Interviewer: The target is the START domain of the homeobox-leucine zipper protein HDG11 from Arabidopsis thaliana.

Target sequence: SDMDKPIMTGIALTAMEELLRLLQTNEPLWTRTDGCRDILNLGSYENVFPRSSNRGKNQNFRVEASRSSGIVFMNAMALVDMFMDCVKWTELFPSIIAASKTLAVISSGMGGTHEGALHLLYEEMEVLSPLVATREFCELRYCQQTEQGSWIVVNVSYDLPQFVSHSQSYRFPSGCLIQDMPNGYSKVTWVEHIETEEKELVHELYREIIHRGIAFGADRWVTTLQRMCERFAS

Starting minibinder sequence: MSRRERGRRLRRVLEALKDLIDDGLIDIDDALDVFEKKARELERRSRDRDRSRDERRRDREDAEIIAEYIEQFREQKEKIENS

Structure prediction before any mutation:
């Protein structure tokens, strides 16, 4: 409804602020492992982003949070254009996005650019393989230029009362910072932060890979993006 | 679940992870770190006297299966580095 638009905008702006901090801060929010993975320190995270009456009531849920970066063979404006178009988005992430649909365009952005664009989306995401059930999200996607040649694209779950999902997943502020490079490429830093119900993962080893962000998380997003952009250039 | 069924399930999980590694979606060194750590944990648990005999046997069998895949990946990595 039209009454929800100011609420959606507020949620998106708050999510962008959180994501920016996660993208640009190292310790104490992130701990680097031997393998160059950034693992979120949940205690430090909760101190910085406190929430009243939170999550202890969701005892079968786990948090998956990771950060990764890489060089992508596409400039920032081209990437933002593709990210804000659900068809192009699905083409960039074919191994991750099972379905993507724009439910509403809350704001189109300024002057024919995507700056300040805000979309409400339904998405269904592949986790590891067809052997693991997909995750469904109703989410807000918002993009903003942070400085010349630098963009942030944030995604955050939105509680739509009519939305009924087969999965119990919630996407905390997730997405990326995209920074133009002199050679026409971009440095992309990605944070993926999800809370999900554990019932879908049966085997301990599979769960370990997921918990470390190795097979689903920021590294998968960046690696997939790199591969797909390279294929487009060739 | 029977012993054969447990073994088949673990192998299926490892094969699915192998496919992700072969596709470049998981780094082989990162995967080896996880596999090696899990195998060591299972070997340790298989010697824990506070655990039942069946539990210890199951952990040892799982560690042996994971070790097979660790060896396969080490050989694969070595061949690539030598080519």
């Amino acid at each position: 409804s039209d009454m929800d638009k100011p609420i959606m905008t507020g949620i998106a702006l708050t999510a962008m602020e959180e994501l920016l901090r996660l993208l640009q801060t190292n310790e104490p929010l992130w701990t680097r492992t031997d393998g160059c993975r950034d693992i979120l320190n949940l205690g430090s995270y909760e101190n910085v982003f406190p929430r009243s009456s939170n999550r202890g009531k969701n005892q079968n849920f786990r948090v998956e949070a990771s950060r990764s970066s890489g060089i992508v063979f596409m400039n920032a404006m081209a990437l933002v254009d593709m990210f804000m178009d659900c068809v192009k988005w699905t083409e960039l992430f074919p191994s991750i996005i099972a379905a993507s649909k724009t439910l509403a365009v809350i704001s189109s952005g300024m002057g024919g650019t995507h700056e300040g664009a805000l979309h409400l989306l339904y998405e269904e995401m592949e986790v590891l393989s067809p052997l693991v059930a997909t995750r469904e999200f109703c989410e807000l996607r918002y993009c903003q230029q942070t400085e010349q040649g630098s963009w942030i694209v944030v995604n955050v779950s939105y509680d739509l009362p009519q939305f009924v999902s087969h999965s119990q997943s919630y996407r905390f502020p997730s997405g990326c910072l995209i920074q133009d490079m002199p050679n026409g490429y971009s440095k992309v830093t990605w944070v993926e932060h999800i809370e999900t119900e554990e019932k879908e993962l049966v085997h301990e080893l599979y769960r370990e890979i997921i918990h470390r962000g190795i097979a689903f998380g920021a590294d998968r997003w960046v690696t997939t993006l790199q591969r797909m952009c390279e294929r487009f250039a060739s | 679940m029977s012993r054969r069924e447990r073994g088949r399930r673990l192998r299926r999980v490892l094969e699915a992870l192998k496919d992700l590694i072969d596709d470049g979606l998981i780094d082989i060194d990162d995967a080896l770190d996880v596999f090696e750590k899990k195998a060591r944990e299972l070997e340790r648990r298989s010697r824990d006297r506070d655990r039942s005999r069946d539990e210890r046997r199951r952990d040892r069998e799982d560690a042996e299966i994971i070790a097979e895949y660790i060896e396969q990946f080490r050989e694969q990595k070595e061949k690539i580095e030598n080519s």

Designer: All structures and outcomes here are computed predictions, with no experiment to confirm them.

Interviewer: Is D33Y, in the binder's helix 2, enhancing, neutral or detrimental for affinity?

Designer: Neutral, by prediction. An aromatic ring replaces a small acid, but the binder has no reliable placement on the target either way. The starting design stays as the baseline.

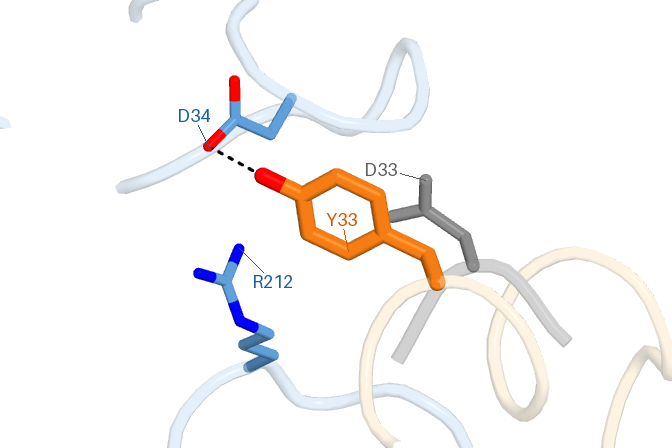
Binder edit D33Y, with the old side chain in gray, the new one in orange, and target D34 and R212 in blue. Each close-up shows one of several predicted models, with close polar atoms joined by dashes; the text counts only contacts that most of the models share.

Interviewer: How would you tag the L10E/I26P mutant: better, worse or a tie?

Designer: Worse in the prediction, so it is dropped. Helix 1 trades a leucine for a charge, and the following loop trades an isoleucine for a rigid proline. Losing hydrophobic side chains may hurt, but there are no trustworthy contacts to check that against.

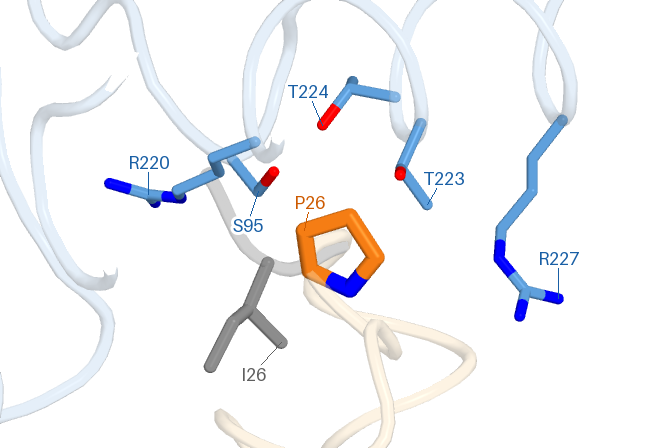
I26P with target S95, R220, T223, T224 and R227, the old binder laid onto the new pose.

Interviewer: True or false: D30F/F35L strengthens binding.

Designer: False; predicted binding gets weaker, and the baseline stands. Helix 2 gains a ring in place of an acid and loses one at position 35. Neither version docks convincingly, so the cause is unclear.

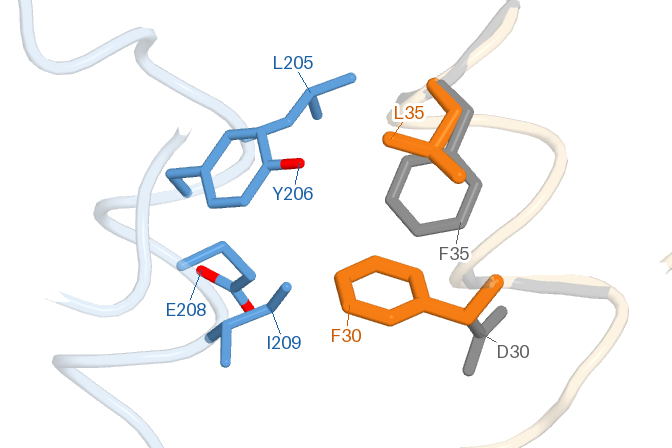
D30F/F35L with target L205, Y206, E208 and I209, the old binder laid onto the new pose.

Interviewer: What consequence does R12Y/I26L have for binding?

Designer: Essentially none is predicted. Tyrosine removes a positive charge from helix 1, and leucine reshapes the loop residue without enlarging it. The binder's placement stays uncertain, and neither edit is kept.

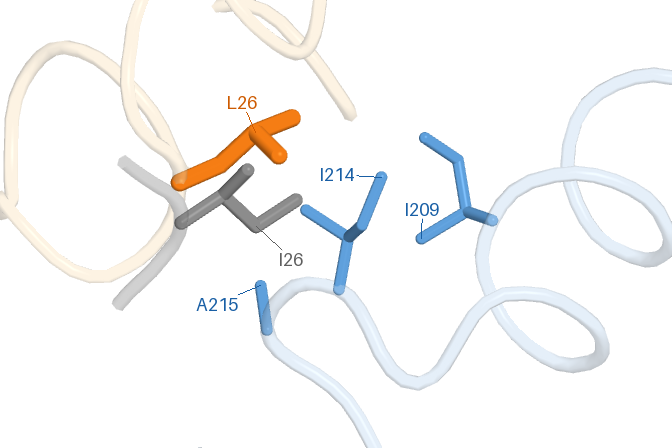
I26L with target I209, I214 and A215.

Interviewer: Is complex formation favoured or disfavoured by K37R/E41P?

Designer: Neither, as modelled, so the baseline is unchanged. In helix 2, binder R37 sits near target R212, a like charge, while P41 makes no lasting contact. Proline also tends to disrupt helices, though no net penalty shows here.

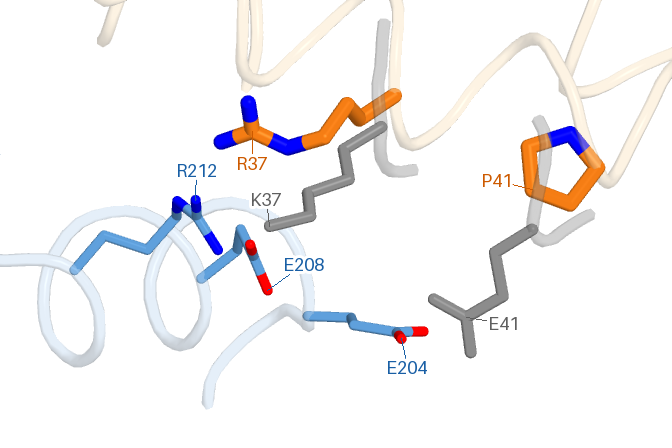
K37R/E41P with target E204, E208 and R212.

Interviewer: If we make R9L/L25D, do we lose affinity?

Designer: No, we are predicted to gain it, and this mutant becomes the baseline. The binder now takes a defined position. Its L9, in helix 1, rests against target L131, and its loop residue D25 forms a salt bridge with target R227. Both pairings make chemical sense, hydrophobic with hydrophobic and acid with base, but this mutant cannot separate their contributions.

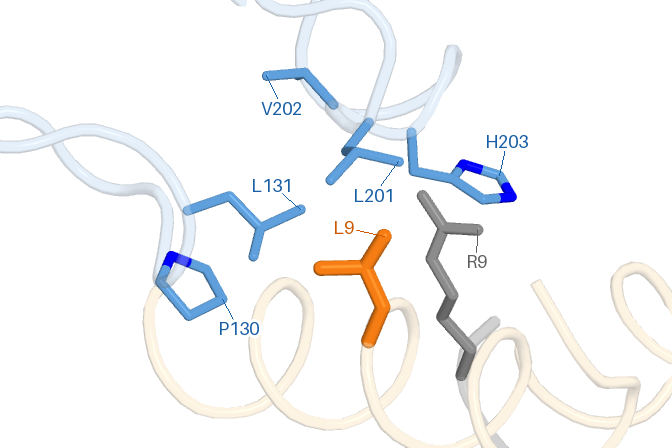
R9L with target P130, L131, L201, V202 and H203.

Interviewer: How would you classify F35E/R45K: enhancing, neutral or detrimental?

Designer: Strongly detrimental to predicted affinity, so it is discarded. In the baseline's helix 2, F35 lies against target L205 and R45 pairs with target E204. The mutant loses any dependable placement. Putting a carboxylate beside a leucine is plausibly costly, although the lysine could share the blame.

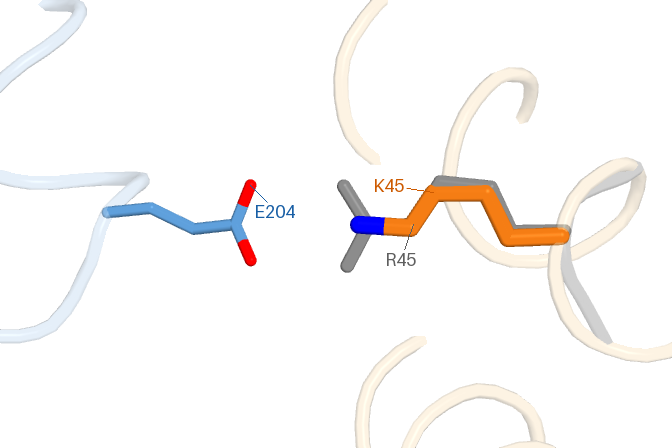
R45K with target E204, the mutant laid onto the earlier design's pose.

Interviewer: And R45K alone: better, worse or a tie?

Designer: Worse, as computed, so arginine stays. The salt bridge to target E204 disappears, perhaps because lysine has less reach and fewer hydrogen-bond donors. Binder L10 and D62 also lose touch with target H203, and new packing by binder V13 and L17 apparently fails to compensate. The drop is smaller than for F35E/R45K, suggesting that F35E does harm of its own.

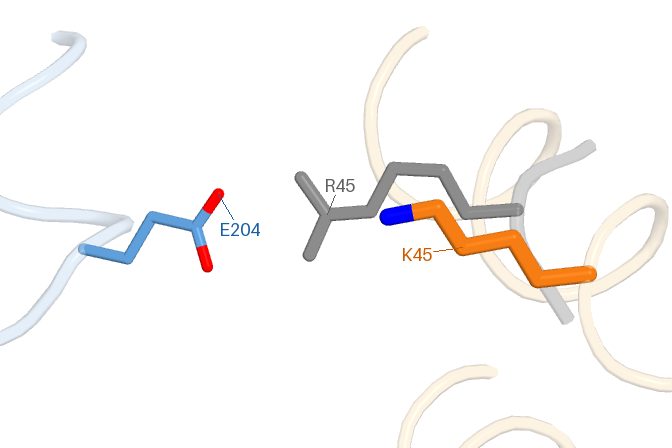
R45K with target E204.

Interviewer: True or false: L20F/L42Y tightens binding.

Designer: False; binding is expected to weaken, and neither edit is kept. In helix 1, F20 leans on target L128 just as leucine does. In helix 2, Y42 turns a glancing contact with target E204 into a hydrogen bond. Elsewhere, target H203 gains packing from binder L9 but loses its hydrogen bond to binder D62. The bulkier rings may shift the fit, so a new hydrogen bond is no guarantee of improvement.

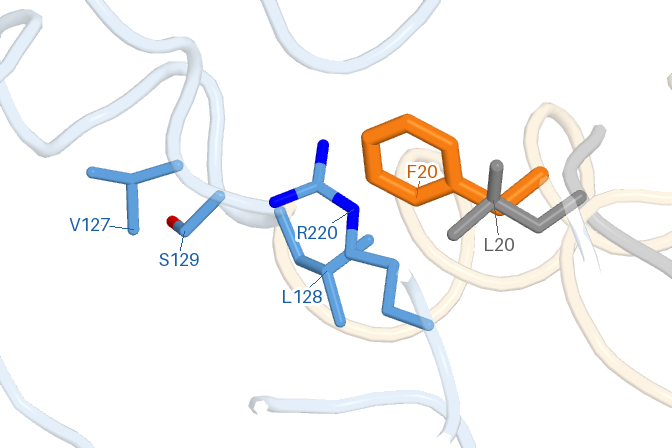
L20F with target V127, L128, S129 and R220.

Interviewer: What does L42V/D62A do to binding?

Designer: It becomes weaker in the prediction, and the baseline holds. Binder L42 only grazes target E204, while D62, in helix 3, hydrogen-bonds to target H203. Alanine cannot make that side-chain bond, and valine suits a helix less well than leucine. Either could explain why the mutant no longer docks reliably.

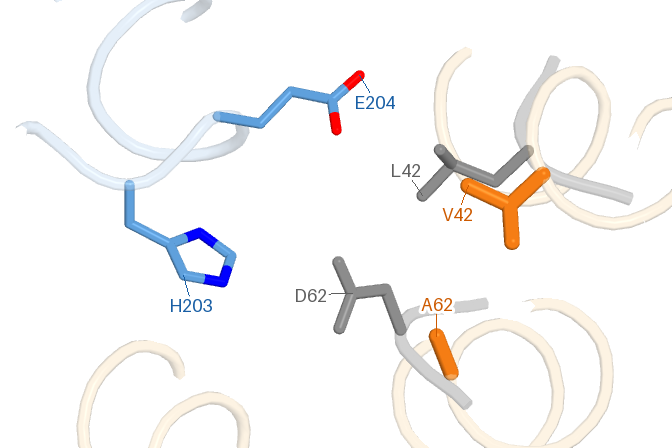
L42V/D62A with target H203 and E204.

Interviewer: Does A16E favour or disfavour the complex?

Designer: Neither; predicted binding is about the same. In helix 1, alanine has no stable partner, whereas the longer glutamate hydrogen-bonds to target S129 and Y206. Binder V13 also meets that tyrosine. The cost of stripping water from a charge may offset these gains. The baseline keeps its alanine.

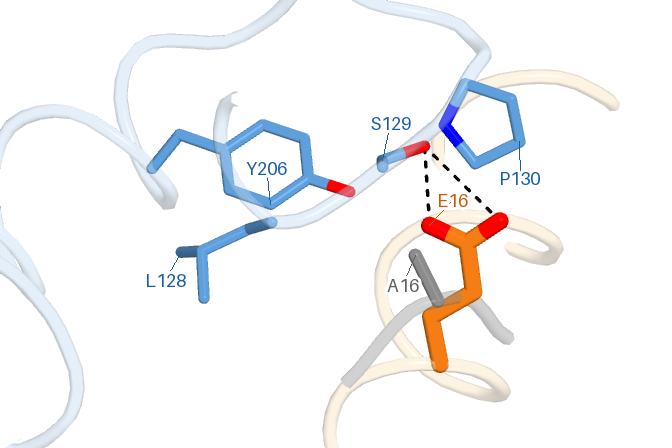
A16E with target L128, S129, P130 and Y206.

Interviewer: Does L42M cost us affinity?

Designer: No, computed affinity is kept, though without a gain the edit is not carried forward. Flexible methionine fits more closely against target E204, while binder V13 and L17 pick up target Y206 and L205, respectively. The contacts do not explain why this extra packing brings no benefit.

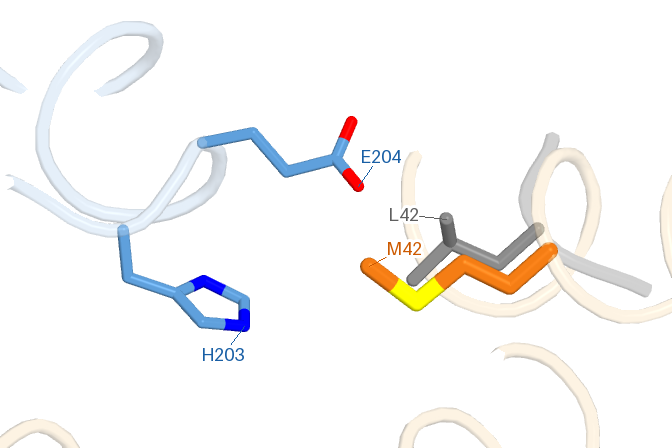
L42M with target H203 and E204.

Interviewer: Is D25S/K38P enhancing, neutral or detrimental?

Designer: Detrimental, by prediction, so it is set aside. In the baseline, D25 pairs with target R227, and K38 forms a salt bridge with target E204 while lying along L205 and E208. The mutant removes both charges and has no clear docking position. A proline within helix 2 may also distort it, but neither edit is isolated.

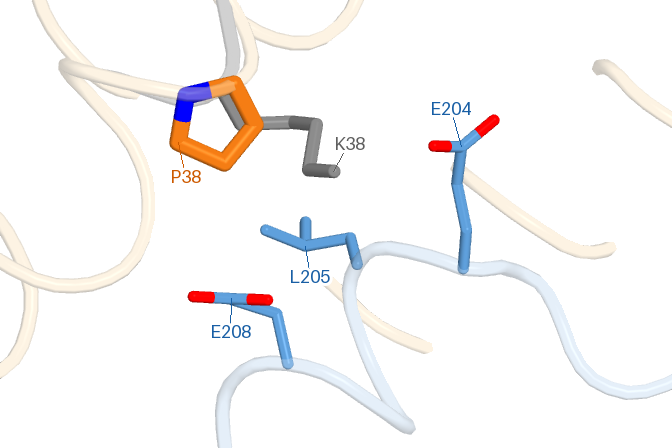
K38P with target E204, L205 and E208, the mutant laid onto the earlier design's pose.

Interviewer: Which tag fits D25L/E43R: better, worse or tie?

Designer: A predicted tie, leaving the baseline as it is. The restored L25 trades the salt bridge with target R227 for packing against target T223, and binder V13 gains target Y206. Position 43, in helix 2, has no consistent partner before or after. The D25 bridge thus looks replaceable, hinting that R9L matters more in R9L/L25D, though E43R clouds the comparison.

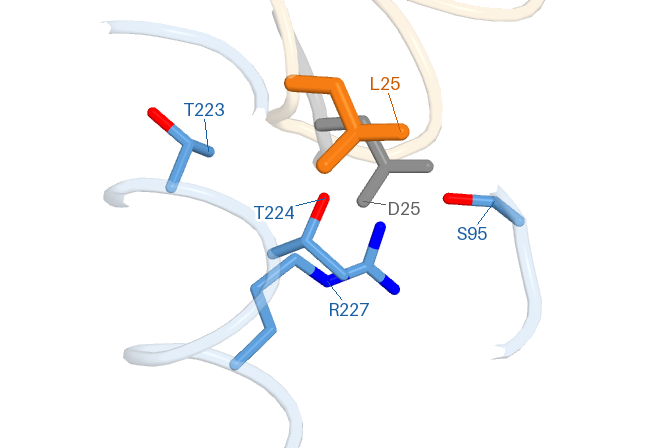
D25L with target S95, T223, T224 and R227.

Interviewer: True or false: F35I strengthens binding.

Designer: True, predicted binding improves, and F35I joins the baseline. Isoleucine keeps the hydrophobic contact with target L205 using less bulk, which may let the helices settle differently. Binder R6 now touches target H203 and pairs with E204, and binder L9 moves from target L131 to L201. Binder D59 also no longer sits near target E204, possibly relieving repulsion between the acids.

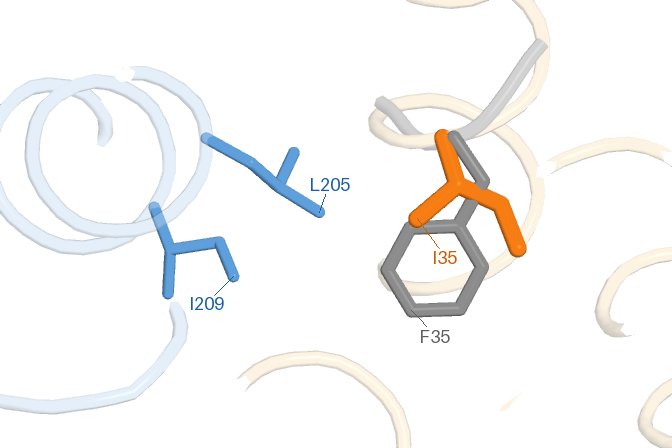
F35I with target L205 and I209.

Interviewer: What consequence does L9F/D25N have?

Designer: Modelled binding becomes weaker, so both edits are dropped. F9 exchanges target L201 for L131, V202 and H203. In this baseline, D25 has a hydrogen bond to target S95 and a salt bridge to R227, whereas neutral N25 only hydrogen-bonds to R227. Binder R6 also loses its bridge to target E204, and binder V13 leaves target L205. The lost charge pairs may outweigh the ring's broader contact, but either edit could be responsible.

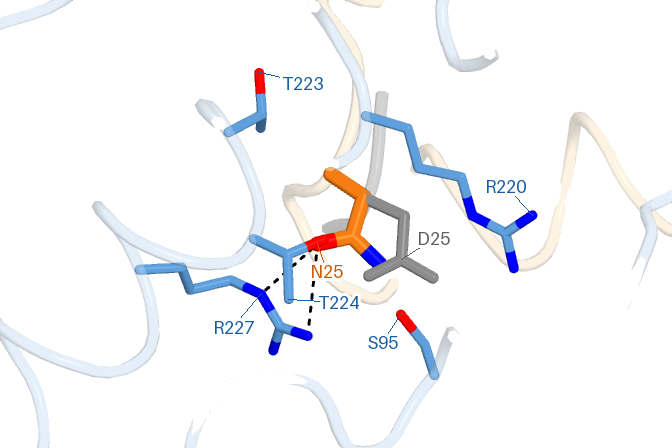
D25N with target S95, R220, T223, T224 and R227.

Interviewer: Is complex formation favoured or disfavoured by A16E/I26F?

Designer: Strongly favoured in the prediction, and both edits are kept. In the binder's loop, I26 only brushes target I214 and A215, while F26 nestles among V127, I209, I214 and A215. Position 16 exchanges alanine's contact with target L128 for hydrogen bonds to S129 and Y206. Along helix 1, L9 returns from target L201 to L131, L9 and V13 gain target H203, and R6 lets go of target H203 and E204.

Since A16E alone ties on an earlier baseline, the ring filling a hydrophobic patch is the likelier cause, although the edits may cooperate.

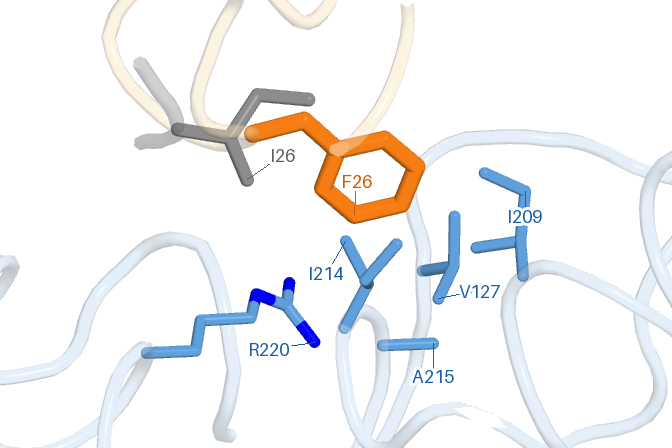
I26F with target V127, I209, I214, A215 and R220.

Interviewer: Which design comes out best overall?

Designer: The one carrying R9L/A16E/L25D/I26F/F35I. It is predicted to bind far better than the start, with a confidently modelled interface.

Final sequence: MSRRERGRLLRRVLEELKDLIDDGDFDIDDALDVIEKKARELERRSRDRDRSRDERRRDREDAEIIAEYIEQFREQKEKIENS

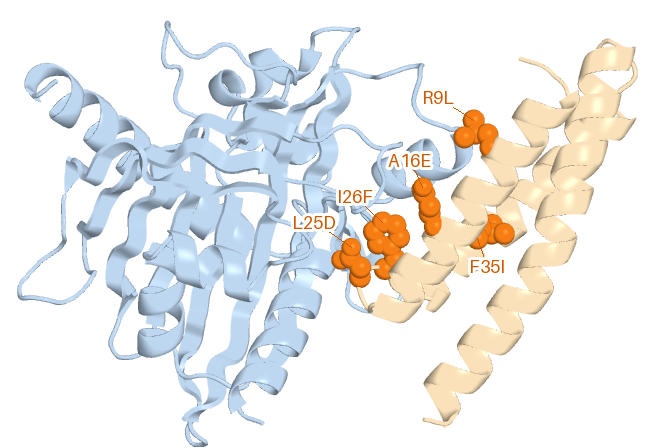
The whole final complex, with the target in pale blue, the binder in pale orange and the side chains changed by R9L/A16E/L25D/I26F/F35I as orange spheres.

Interviewer: So what does this target want from a binder?

Designer: The predictions favour a hydrophobic centre. On binder helix 1, L10, V13, L14 and L17 cover the target's surface around L205 and Y206, flanked by L9 on target L131 and L20 on target V127. An aromatic ring at binder position 26 appears to suit the patch around target I209 and I214. At position 35, isoleucine does better than phenylalanine, although it is not among the final design's direct contacts.

Around that centre, they favour matched polar partners: binder K38 and R45 for target E204, binder D30 for target R37, and binder D33 for target R212. Binder D25 ends up with target S95 and R220, though leucine seems tolerated there. Binder E16 reaches target S129 and Y206, but shows no gain alone.

They disfavour lysine at position 45. With less certainty, because these edits come in pairs, they also argue against acids at 10 or 35, proline at 26 or 38, and aromatic rings at 9, 20 or 42. Extra contacts alone do not reliably improve predicted binding.